Scientist: The target is acyl-[acyl-carrier-protein]--UDP-N-acetylglucosamine O-acyltransferase.

Target sequence: MLPNLGIIAGRGSLPYLIAGNYTKQGGNCYIAAIKDEADIEQIKDFEYKILKIGMVGEAIKYFKEHKVKNIIFIGGVNRPNFKNLAVDKIGGLLLFKIVGQKIRGDDSLLKIVADFFESYGFKVISSNEIYKNQQGNSNIITNTNPISSDKNDIELGIKLLNHLSAFDIAQSVIVESGYILGIEAAEGTDNLITRCADLRKNPHGGVLVKIAKLGQDNRLDMPTIGPNTIKNLAKYNYKGVAIQKNNVIIVEEELTIKLANKHKIFITKC

Starting minibinder: GLDEIERRGKAIIAAMEQPPFDPLFPIFLAELADFLEDAPSLSADEAEARLARIVERAEERLDRAAARHGVRWERGGRR

A model of the two together, with the target as the first chain:
């Protein structure tokens, strides 16, 4: 019997893809949708409550009323304007804890928030708990496989991304024939794919490498690829994508793999 | 120290949730927000001192409101 899942939802489609996947597995989901961040057009198919970001007590009450045991934080949230923040009592306690931890200089904001929710009896989980069937599987995913030159480019990309992790930047890089064409910063993976297309010497070349940042709290920040990633790679005739084994999630996996095979784009685990 | 300040802050928030103290809560939050904006430019000692003053002012506001309304509020920790 799957435990009831609470989703604290920011921007993007990922919260709702996760909710859909969990429901297909026979679980129950309850979404605490962050006002002005969550995509309200996708929320209607699920059990939800819209909450301002500082209404932490209301979120906890909502989850406890629905016997939620596991919580997942999914989707981007803008840095709040603390001066205009509507806050309930429990939100005030969290805010004061954030203030204290800023003086001590020890923990990231996301770790402080996760630990705070766990102090109320929840277990904060990551996308790995939802996508367990992708863990430990064979590295062979698609009909098309990387060739030796692709594997060399993938290795270069991994080395670079691992070196850059100390700066809390970059989850993705694009490599062509031993050259780094671009490193993701603020723009996101899809925009990186788009802007690097014109930098290639071979209009049918280039490999995307995506890994999780070192030192990230596994509870909160799992990178993904999905159908839109593949469509974008196909649009510009890229060769394929390598994803970090067990640390990058393939959303809508069947569709994603089907699209990759249709366009003869490889997906490989590294 | 900072642990004492945190205990006092918890007591302040608990008191400010309920009438007649609830109008004080936005004032306290605004001072915390100002602190968070300024904190990167402060030393640890300056930041702790400034947070202590925010807590002291909140307690003074609570004391004045309690006297005005003939009620009491529970301070954090024993003195």
């Amino acid at each position: 019997m799957l435990p009831n899942l609470g989703i604290i939802a920011g921007r993007g489609s990922l919260p709702y893809l996760i909710a859909g996947n969990y429901t297909k597995q026979g679980g129950n989901c309850y979404i605490a949708a962050i006002k002005d961040e969550a995509d309200i057009e996708q929320i209607k198919d699920f059990e939800y409550k819209i909450l301002k970001i500082g209404m932490v007590g209301e979120a906890i009450k909502y989850f406890k009323e629905h016997k939620v045991k596991n919580i997942i934080f999914i989707g981007g949230v803008n840095r709040p304007n603390f001066k205009n923040l509507a806050v309930d009592k429990i939100g005030g306690l969290l805010l004061f804890k954030i203030v204290g931890q800023k003086i001590r200089g020890d923990d990231s904001l996301l770790k402080i928030v996760a630990d705070f929710f766990e102090s109320y009896g929840f277990k904060v989980i990551s996308s790995n708990e939802i996508y367990k069937n992708q863990q430990g599987n064979s590295n062979i995913i698609t009909n098309t496989n990387p060739i030796s030159s692709d594997k060399n480019d993938i290795e270069l990309g991994i080395k670079l991304l691992n070196h850059l992790s100390a700066f809390d930047i970059a989850q993705s890089v694009i490599v062509e024939s031993g050259y780094i064409l671009g490193i993701e910063a603020a723009e996101g993976t899809d925009n990186l794919i788009t802007r690097c297309a014109d930098l290639r010497k071979n209009p049918h070349g280039g490999v995307l490498v995506k890994i999780a940042k070192l030192g990230q709290d596994n509870r909160l920040d799992m990178p993904t690829i999905g159908p839109n990633t593949i469509k974008n790679l196909a649009k510009y005739n890229y060769k394929g994508v390598a994803i970090q084994k067990n640390n990058v999630i393939i959303v809508e996996e069947e569709l994603t793999i089907k699209l990759a095979n249709k366009h003869k784009i490889f997906i490989t685990k590294c | 120290g900072l642990d004492e300040i945190e205990r006092r802050g918890k007591a302040i928030i608990a008191a400010m949730e309920q009438p007649p103290f609830d109008p004080l809560f936005p004032i306290f939050l605004a001072e915390l927000a100002d602190f968070l904006e300024d904190a990167p430019s402060l030393s640890a000692d300056e930041a702790e001192a400034r947070l202590a003053r925010i807590v002291e002012r909140a307690e003074e506001r609570l004391d004045r409101a309690a006297a005005r309304h003939g009620v009491r509020w529970e301070r954090g920790g024993r003195r």

Colleague: All structures and outcomes here are a structural model's predictions, plausible but unverified by measurement.

Scientist: Binder Glu17, in helix 1, forms a salt bridge with target Lys89. What does Glu17Arg do?

Colleague: It underperforms the starting design in silico. The model cannot place this mutant reliably, but repulsion between arginine and Lys89 is a plausible cause.

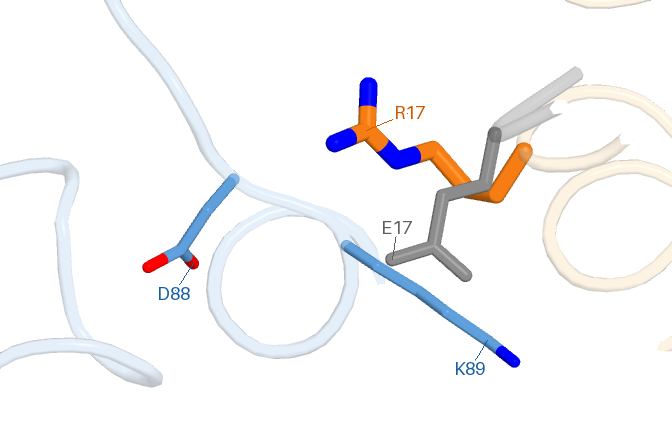
Glu17Arg near target Asp88 and Lys89, with the old side chain gray, the new one orange and target residues blue. These views use one predicted model apiece and draw its polar contacts as dashes; the text follows the consensus of the predictions, so the two can differ.

Scientist: Binder Glu6 touches target Phe96 and pairs with Arg104, while binder Leu36, in helix 2, meets target Phe82, Leu95 and Val99. What about Glu6Val/Leu36Val?

Colleague: The pair is predicted to impair binding, and no dependable bound arrangement emerges. Either losing the charge or shortening the leucine could be responsible.

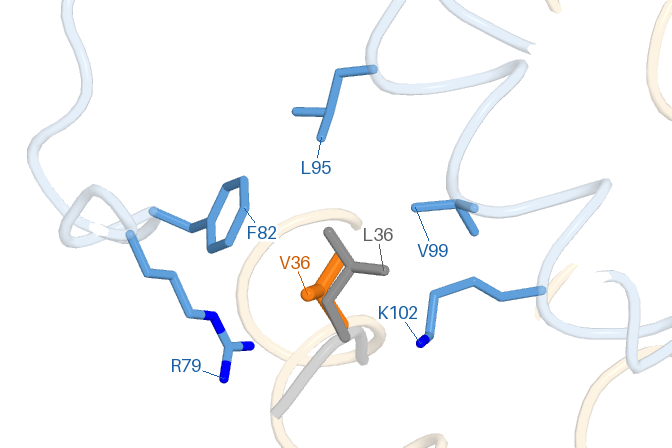
Leu36Val with target Arg79, Phe82, Leu95, Val99 and Lys102.

Scientist: Binder Ala39, in helix 2, has no consistent target contact. How does Ala39Ile fare?

Colleague: It outperforms the start in silico and becomes the current lead. Isoleucine reaches target Val99 and Lys102, probably extending the nonpolar interface where alanine falls short.

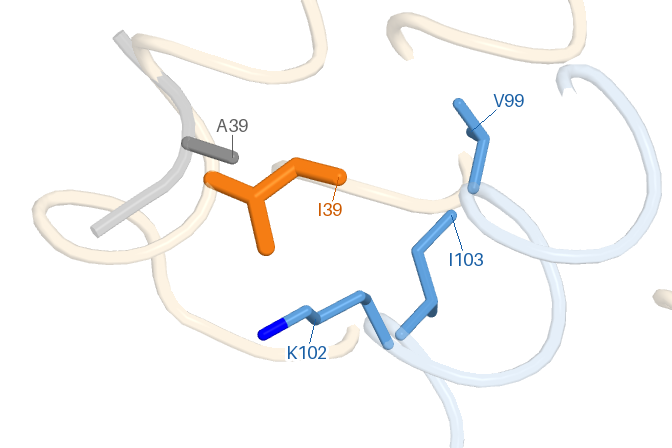
Ala39Ile with target Val99, Lys102 and Ile103.

Scientist: In the current lead, binder Glu17 touches target Lys89 without a salt bridge. And Glu17Ala?

Colleague: Predicted binding is about the same, so the lead stands. Alanine still touches Lys89, and binder Ile13 gains contact with target Phe96. The acid at 17 appears dispensable.

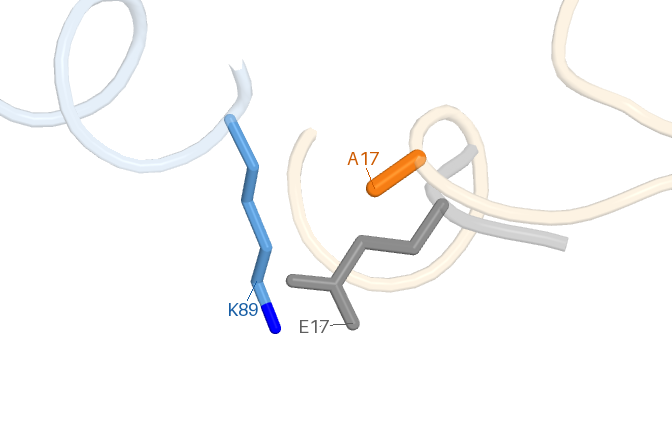
Glu17Ala beside target Lys89.

Scientist: Binder Ala33 rests against target Phe82, and binder Leu51, in helix 3, against target Phe96, Val99 and Ile103. What happens with Ala33Tyr/Leu51Met?

Colleague: It underperforms by a wide margin in silico. Tyrosine leaves Phe82, touches target Leu95 and hydrogen-bonds to the backbone of target Leu85, while methionine keeps leucine's partners. The bulky ring may fit poorly, but neither change is assessed alone.

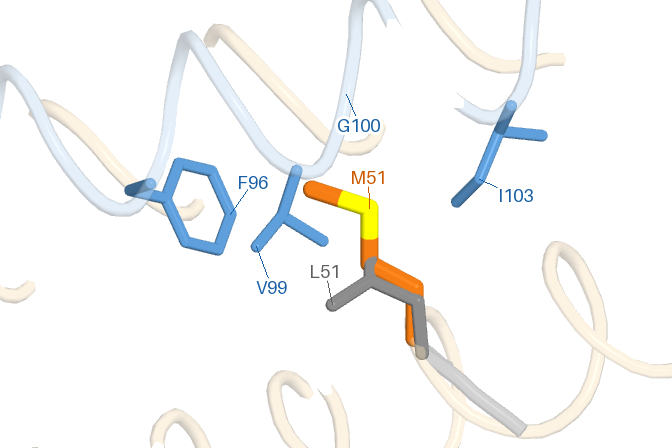
Leu51Met with target Phe96, Val99, Gly100 and Ile103.

Scientist: Binder Phe25, in helix 2, lies against target Asp88 and Lys89. What does Phe25Ile do?

Colleague: It is predicted to impair binding. Isoleucine makes no lasting target contact, suggesting that a shorter, branched side chain cannot span the distance the ring covers.

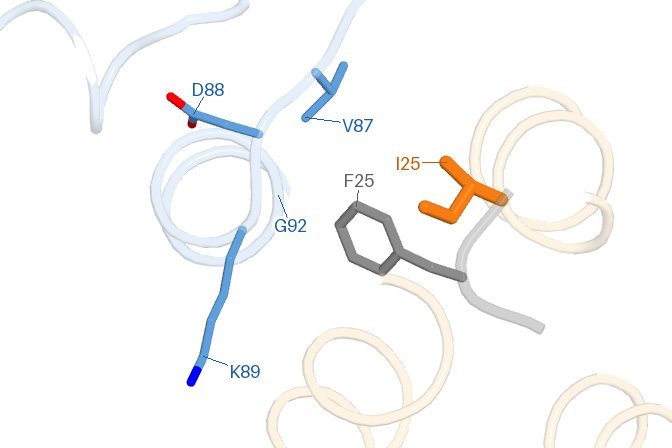
Phe25Ile with target Val87, Asp88, Lys89 and Gly92.

Scientist: What about Glu6Asp, shortening the binder acid that meets target Phe96 and Arg104?

Colleague: It roughly ties the current lead in silico and is not kept. Aspartate loses Phe96 but preserves the salt bridge to Arg104, so that ring contact seems to add little.

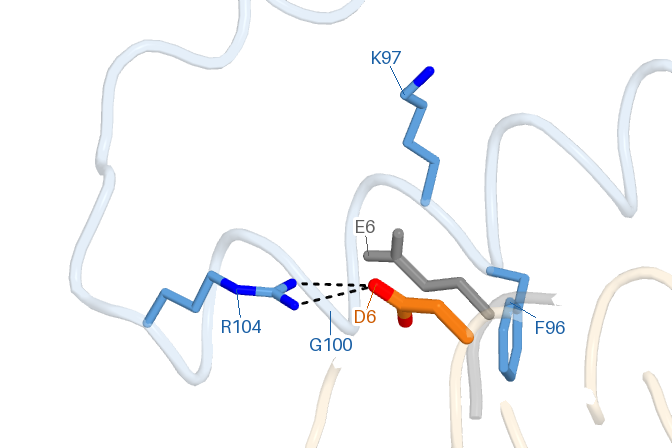
Glu6Asp with target Phe96, Lys97, Gly100 and Arg104.

Scientist: Binder Leu2, in helix 1, contacts target Ile103 and Arg104, and binder Phe25 contacts target Asp88 and Lys89. How does Leu2Arg/Phe25Tyr compare?

Colleague: This mutant underperforms in silico. The new arginine leaves Ile103 and puts positive charge beside Arg104. Binder Asp3 loses its salt bridge to Arg104, and binder Glu6 its contact with target Phe96. Tyrosine gives up Asp88 but stays against Lys89, hydrogen-bonding to its backbone. Repulsion is a reasonable suspect, though either change could contribute.

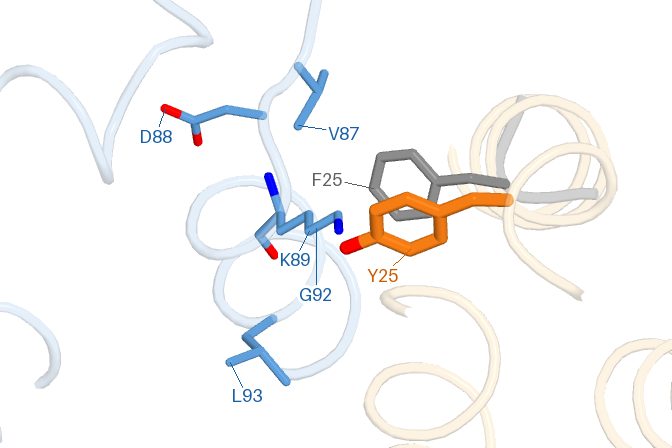
Phe25Tyr with target Val87, Asp88, Lys89, Gly92 and Leu93.

Scientist: Binder Ile13, in helix 1, sits against target Lys89, Gly92 and Leu93. And Ile13His?

Colleague: The change is predicted to impair binding. Histidine retains Gly92 and Leu93 and hydrogen-bonds to the Lys89 backbone. Binder Glu17 also gains a backbone hydrogen bond with Lys89, and binder Leu29 reaches Gly92. These gains may not repay burying a polar ring against a largely nonpolar surface.

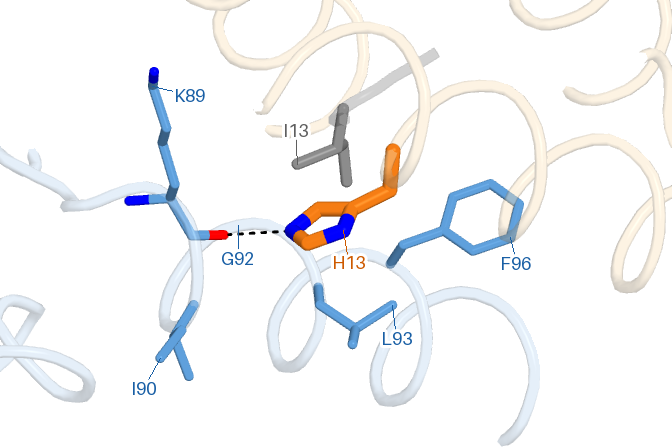
Ile13His with target Lys89, Ile90, Gly92, Leu93 and Phe96.

Scientist: In helix 1, binder Ala14 has no regular target partner, while Glu17 touches target Lys89. What does Ala14Asp/Glu17Ala give?

Colleague: It is predicted to improve binding, and both changes join Ala39Ile in the current lead. Asp14 forms a salt bridge with Lys89, Ala17 still touches that lysine, and binder Ile13 reaches target Phe96. Since Glu17Ala alone is neutral, the new charge pair probably supplies the gain.

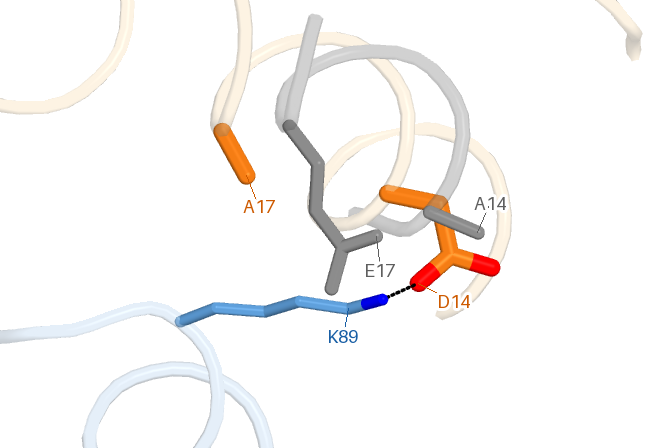
Ala14Asp/Glu17Ala beside target Lys89.

Scientist: Binder Ala47, in helix 3, touches target Ile103. How does Ala47Leu fare?

Colleague: In silico, it underperforms the current lead. Leucine meets the same Ile103 and finds no new partner. The contacts don't explain the decline, though space may be tight.

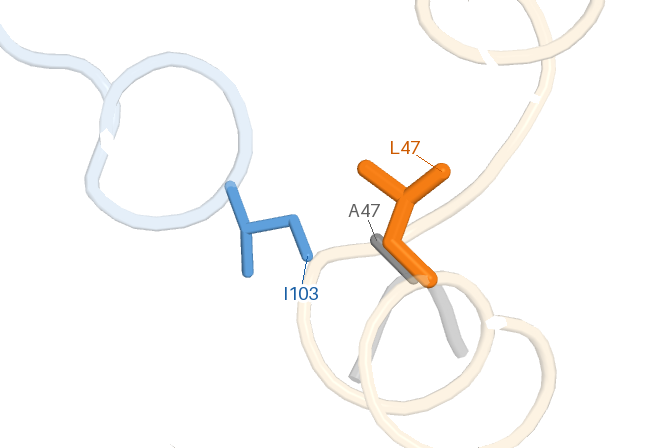
Ala47Leu beside target Ile103.

Scientist: Binder Leu29, in helix 2, leans on Val87 in a target loop. What about Leu29Ile?

Colleague: It outperforms the current lead in silico and is carried forward. Isoleucine keeps Val87 and adds target Leu95, while binder Phe25 now meets Val87 too. Moving the branch nearer the backbone seems to fit this nonpolar patch better without adding bulk.

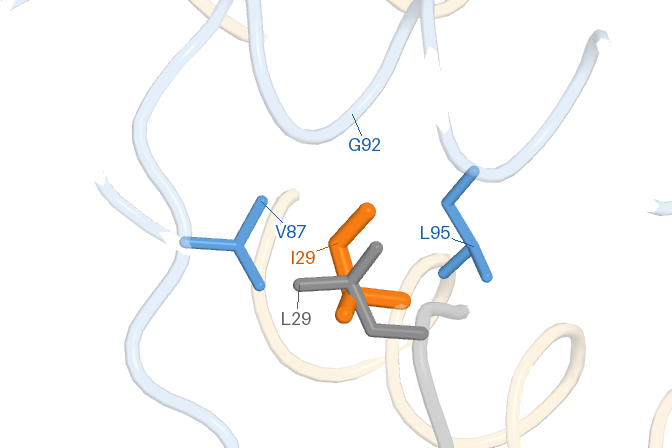
Leu29Ile with target Val87, Gly92 and Leu95.

Scientist: With binder Phe25 now against target Val87, Asp88 and Lys89, what does Phe25Val do?

Colleague: It is predicted to impair binding severely. Valine holds none of those contacts, although binder Ile29 picks up target Leu85. As with isoleucine at 25, insufficient reach is the likely problem.

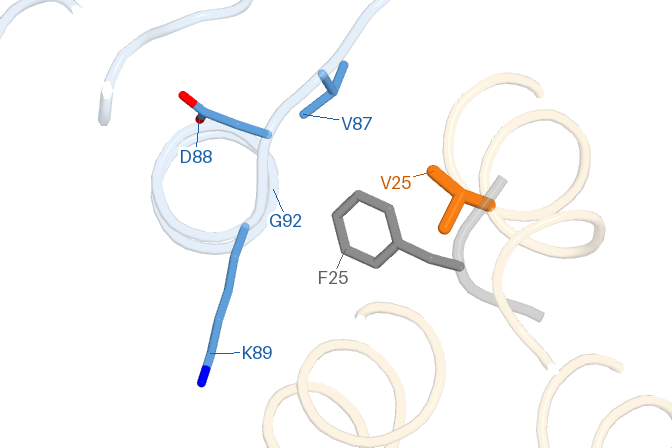
Phe25Val with target Val87, Asp88, Lys89 and Gly92.

Scientist: Binder Lys10, in helix 1, lies along target Leu93. And Lys10Phe?

Colleague: Predicted binding hardly moves, so lysine stays. The ring touches target Leu93 and Phe96, while binder Glu6 switches its salt bridge from target Arg104 to Lys97. The gains and losses may cancel.

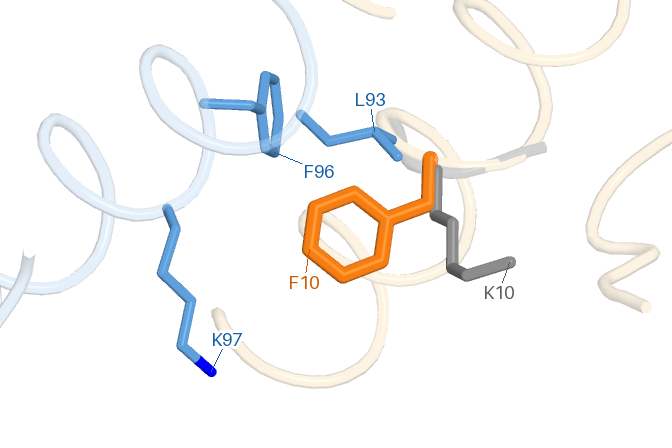
Lys10Phe with target Leu93, Phe96 and Lys97.

Scientist: What happens with Ala47Phe, replacing the binder alanine that touches target Ile103?

Colleague: It underperforms heavily in silico. The ring meets target Val99 and Lys102 instead, binder Phe35 loses Ile103, and binder Ile39 loses Val99. Together with Ala47Leu, this suggests that bulk here crowds the interface.

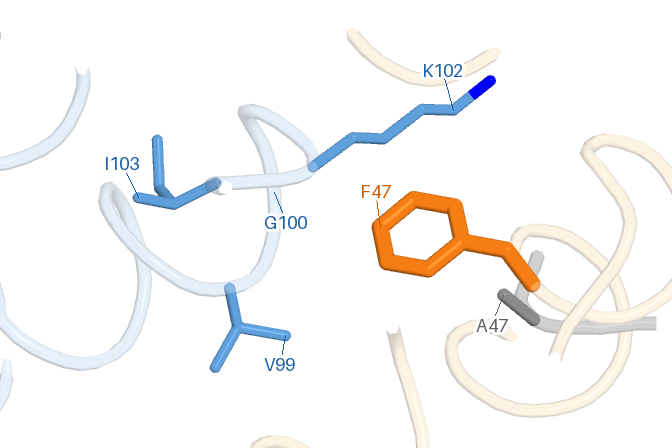
Ala47Phe with target Val99, Gly100, Lys102 and Ile103.

Scientist: Binder Phe25 covers target Val87, Asp88 and Lys89, and binder Leu51 meets target Phe96, Val99 and Ile103. How does Phe25Gly/Leu51Val compare?

Colleague: The combination is predicted to impair binding greatly. Glycine has no stable target contact, and valine keeps Phe96 and Ile103 but loses Val99, as does binder Ile39. Removing the ring probably hurts, given the other mutants at 25, but valine's share is unknown.

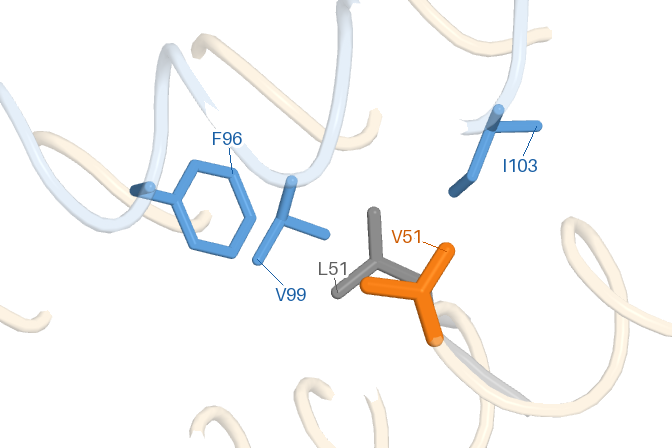
Leu51Val with target Phe96, Val99 and Ile103.

Scientist: Binder Leu2 rests against target Ile103 and Arg104. What does Leu2Trp do?

Colleague: It comes out about level in silico and is not adopted. Tryptophan keeps both partners. Binder Ile5 gains target Phe96 and binder Ile39 gains Ile103, perhaps offset by binder Asp3 losing its Arg104 salt bridge and binder Glu6 leaving Phe96.

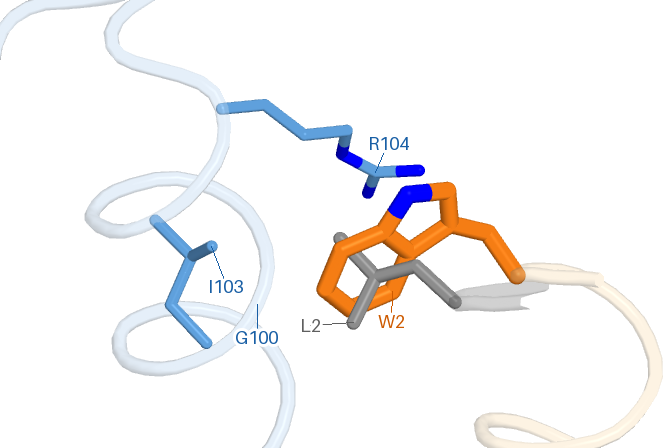
Leu2Trp with target Gly100, Ile103 and Arg104.

Scientist: Which design is best overall?

Colleague: Ala14Asp/Glu17Ala/Leu29Ile/Ala39Ile, which far outperforms the start in silico and has a confidently modelled interface.

Its sequence: GLDEIERRGKAIIDAMAQPPFDPLFPIFIAELADFLEDIPSLSADEAEARLARIVERAEERLDRAAARHGVRWERGGRR

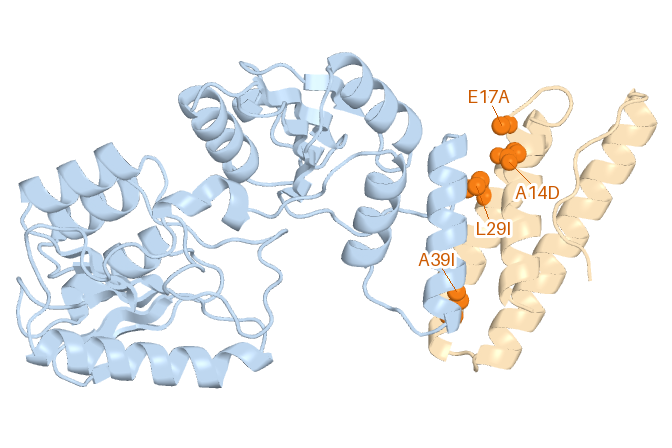
The final complex, with the target pale blue, the binder pale orange and side chains that differ from the start as orange spheres.

Scientist: What does this target want from a binder?

Colleague: The predictions favor nonpolar side chains along the target's helical surface at Leu93, Leu95, Phe96, Val99 and Ile103. Binder Ile13, Phe28, Leu32, Phe35, Leu36, Leu51 and Val55 cover it, though most are never varied alone, and isoleucines at 29 and 39 extend that cover. They also favor phenylalanine at binder position 25 for its reach, and a small alanine at 47.

At the edges, the favored design sets acids opposite positive charges: binder Asp14 by target Lys89, and binder Asp3 and Glu6 by target Arg104. The binder tolerates tryptophan at 2, aspartate at 6, phenylalanine at 10 and alanine at 17. The predictions argue against short side chains at 25, bulk at 47, histidine at 13 and positive charge facing target Lys89 or, less certainly, Arg104.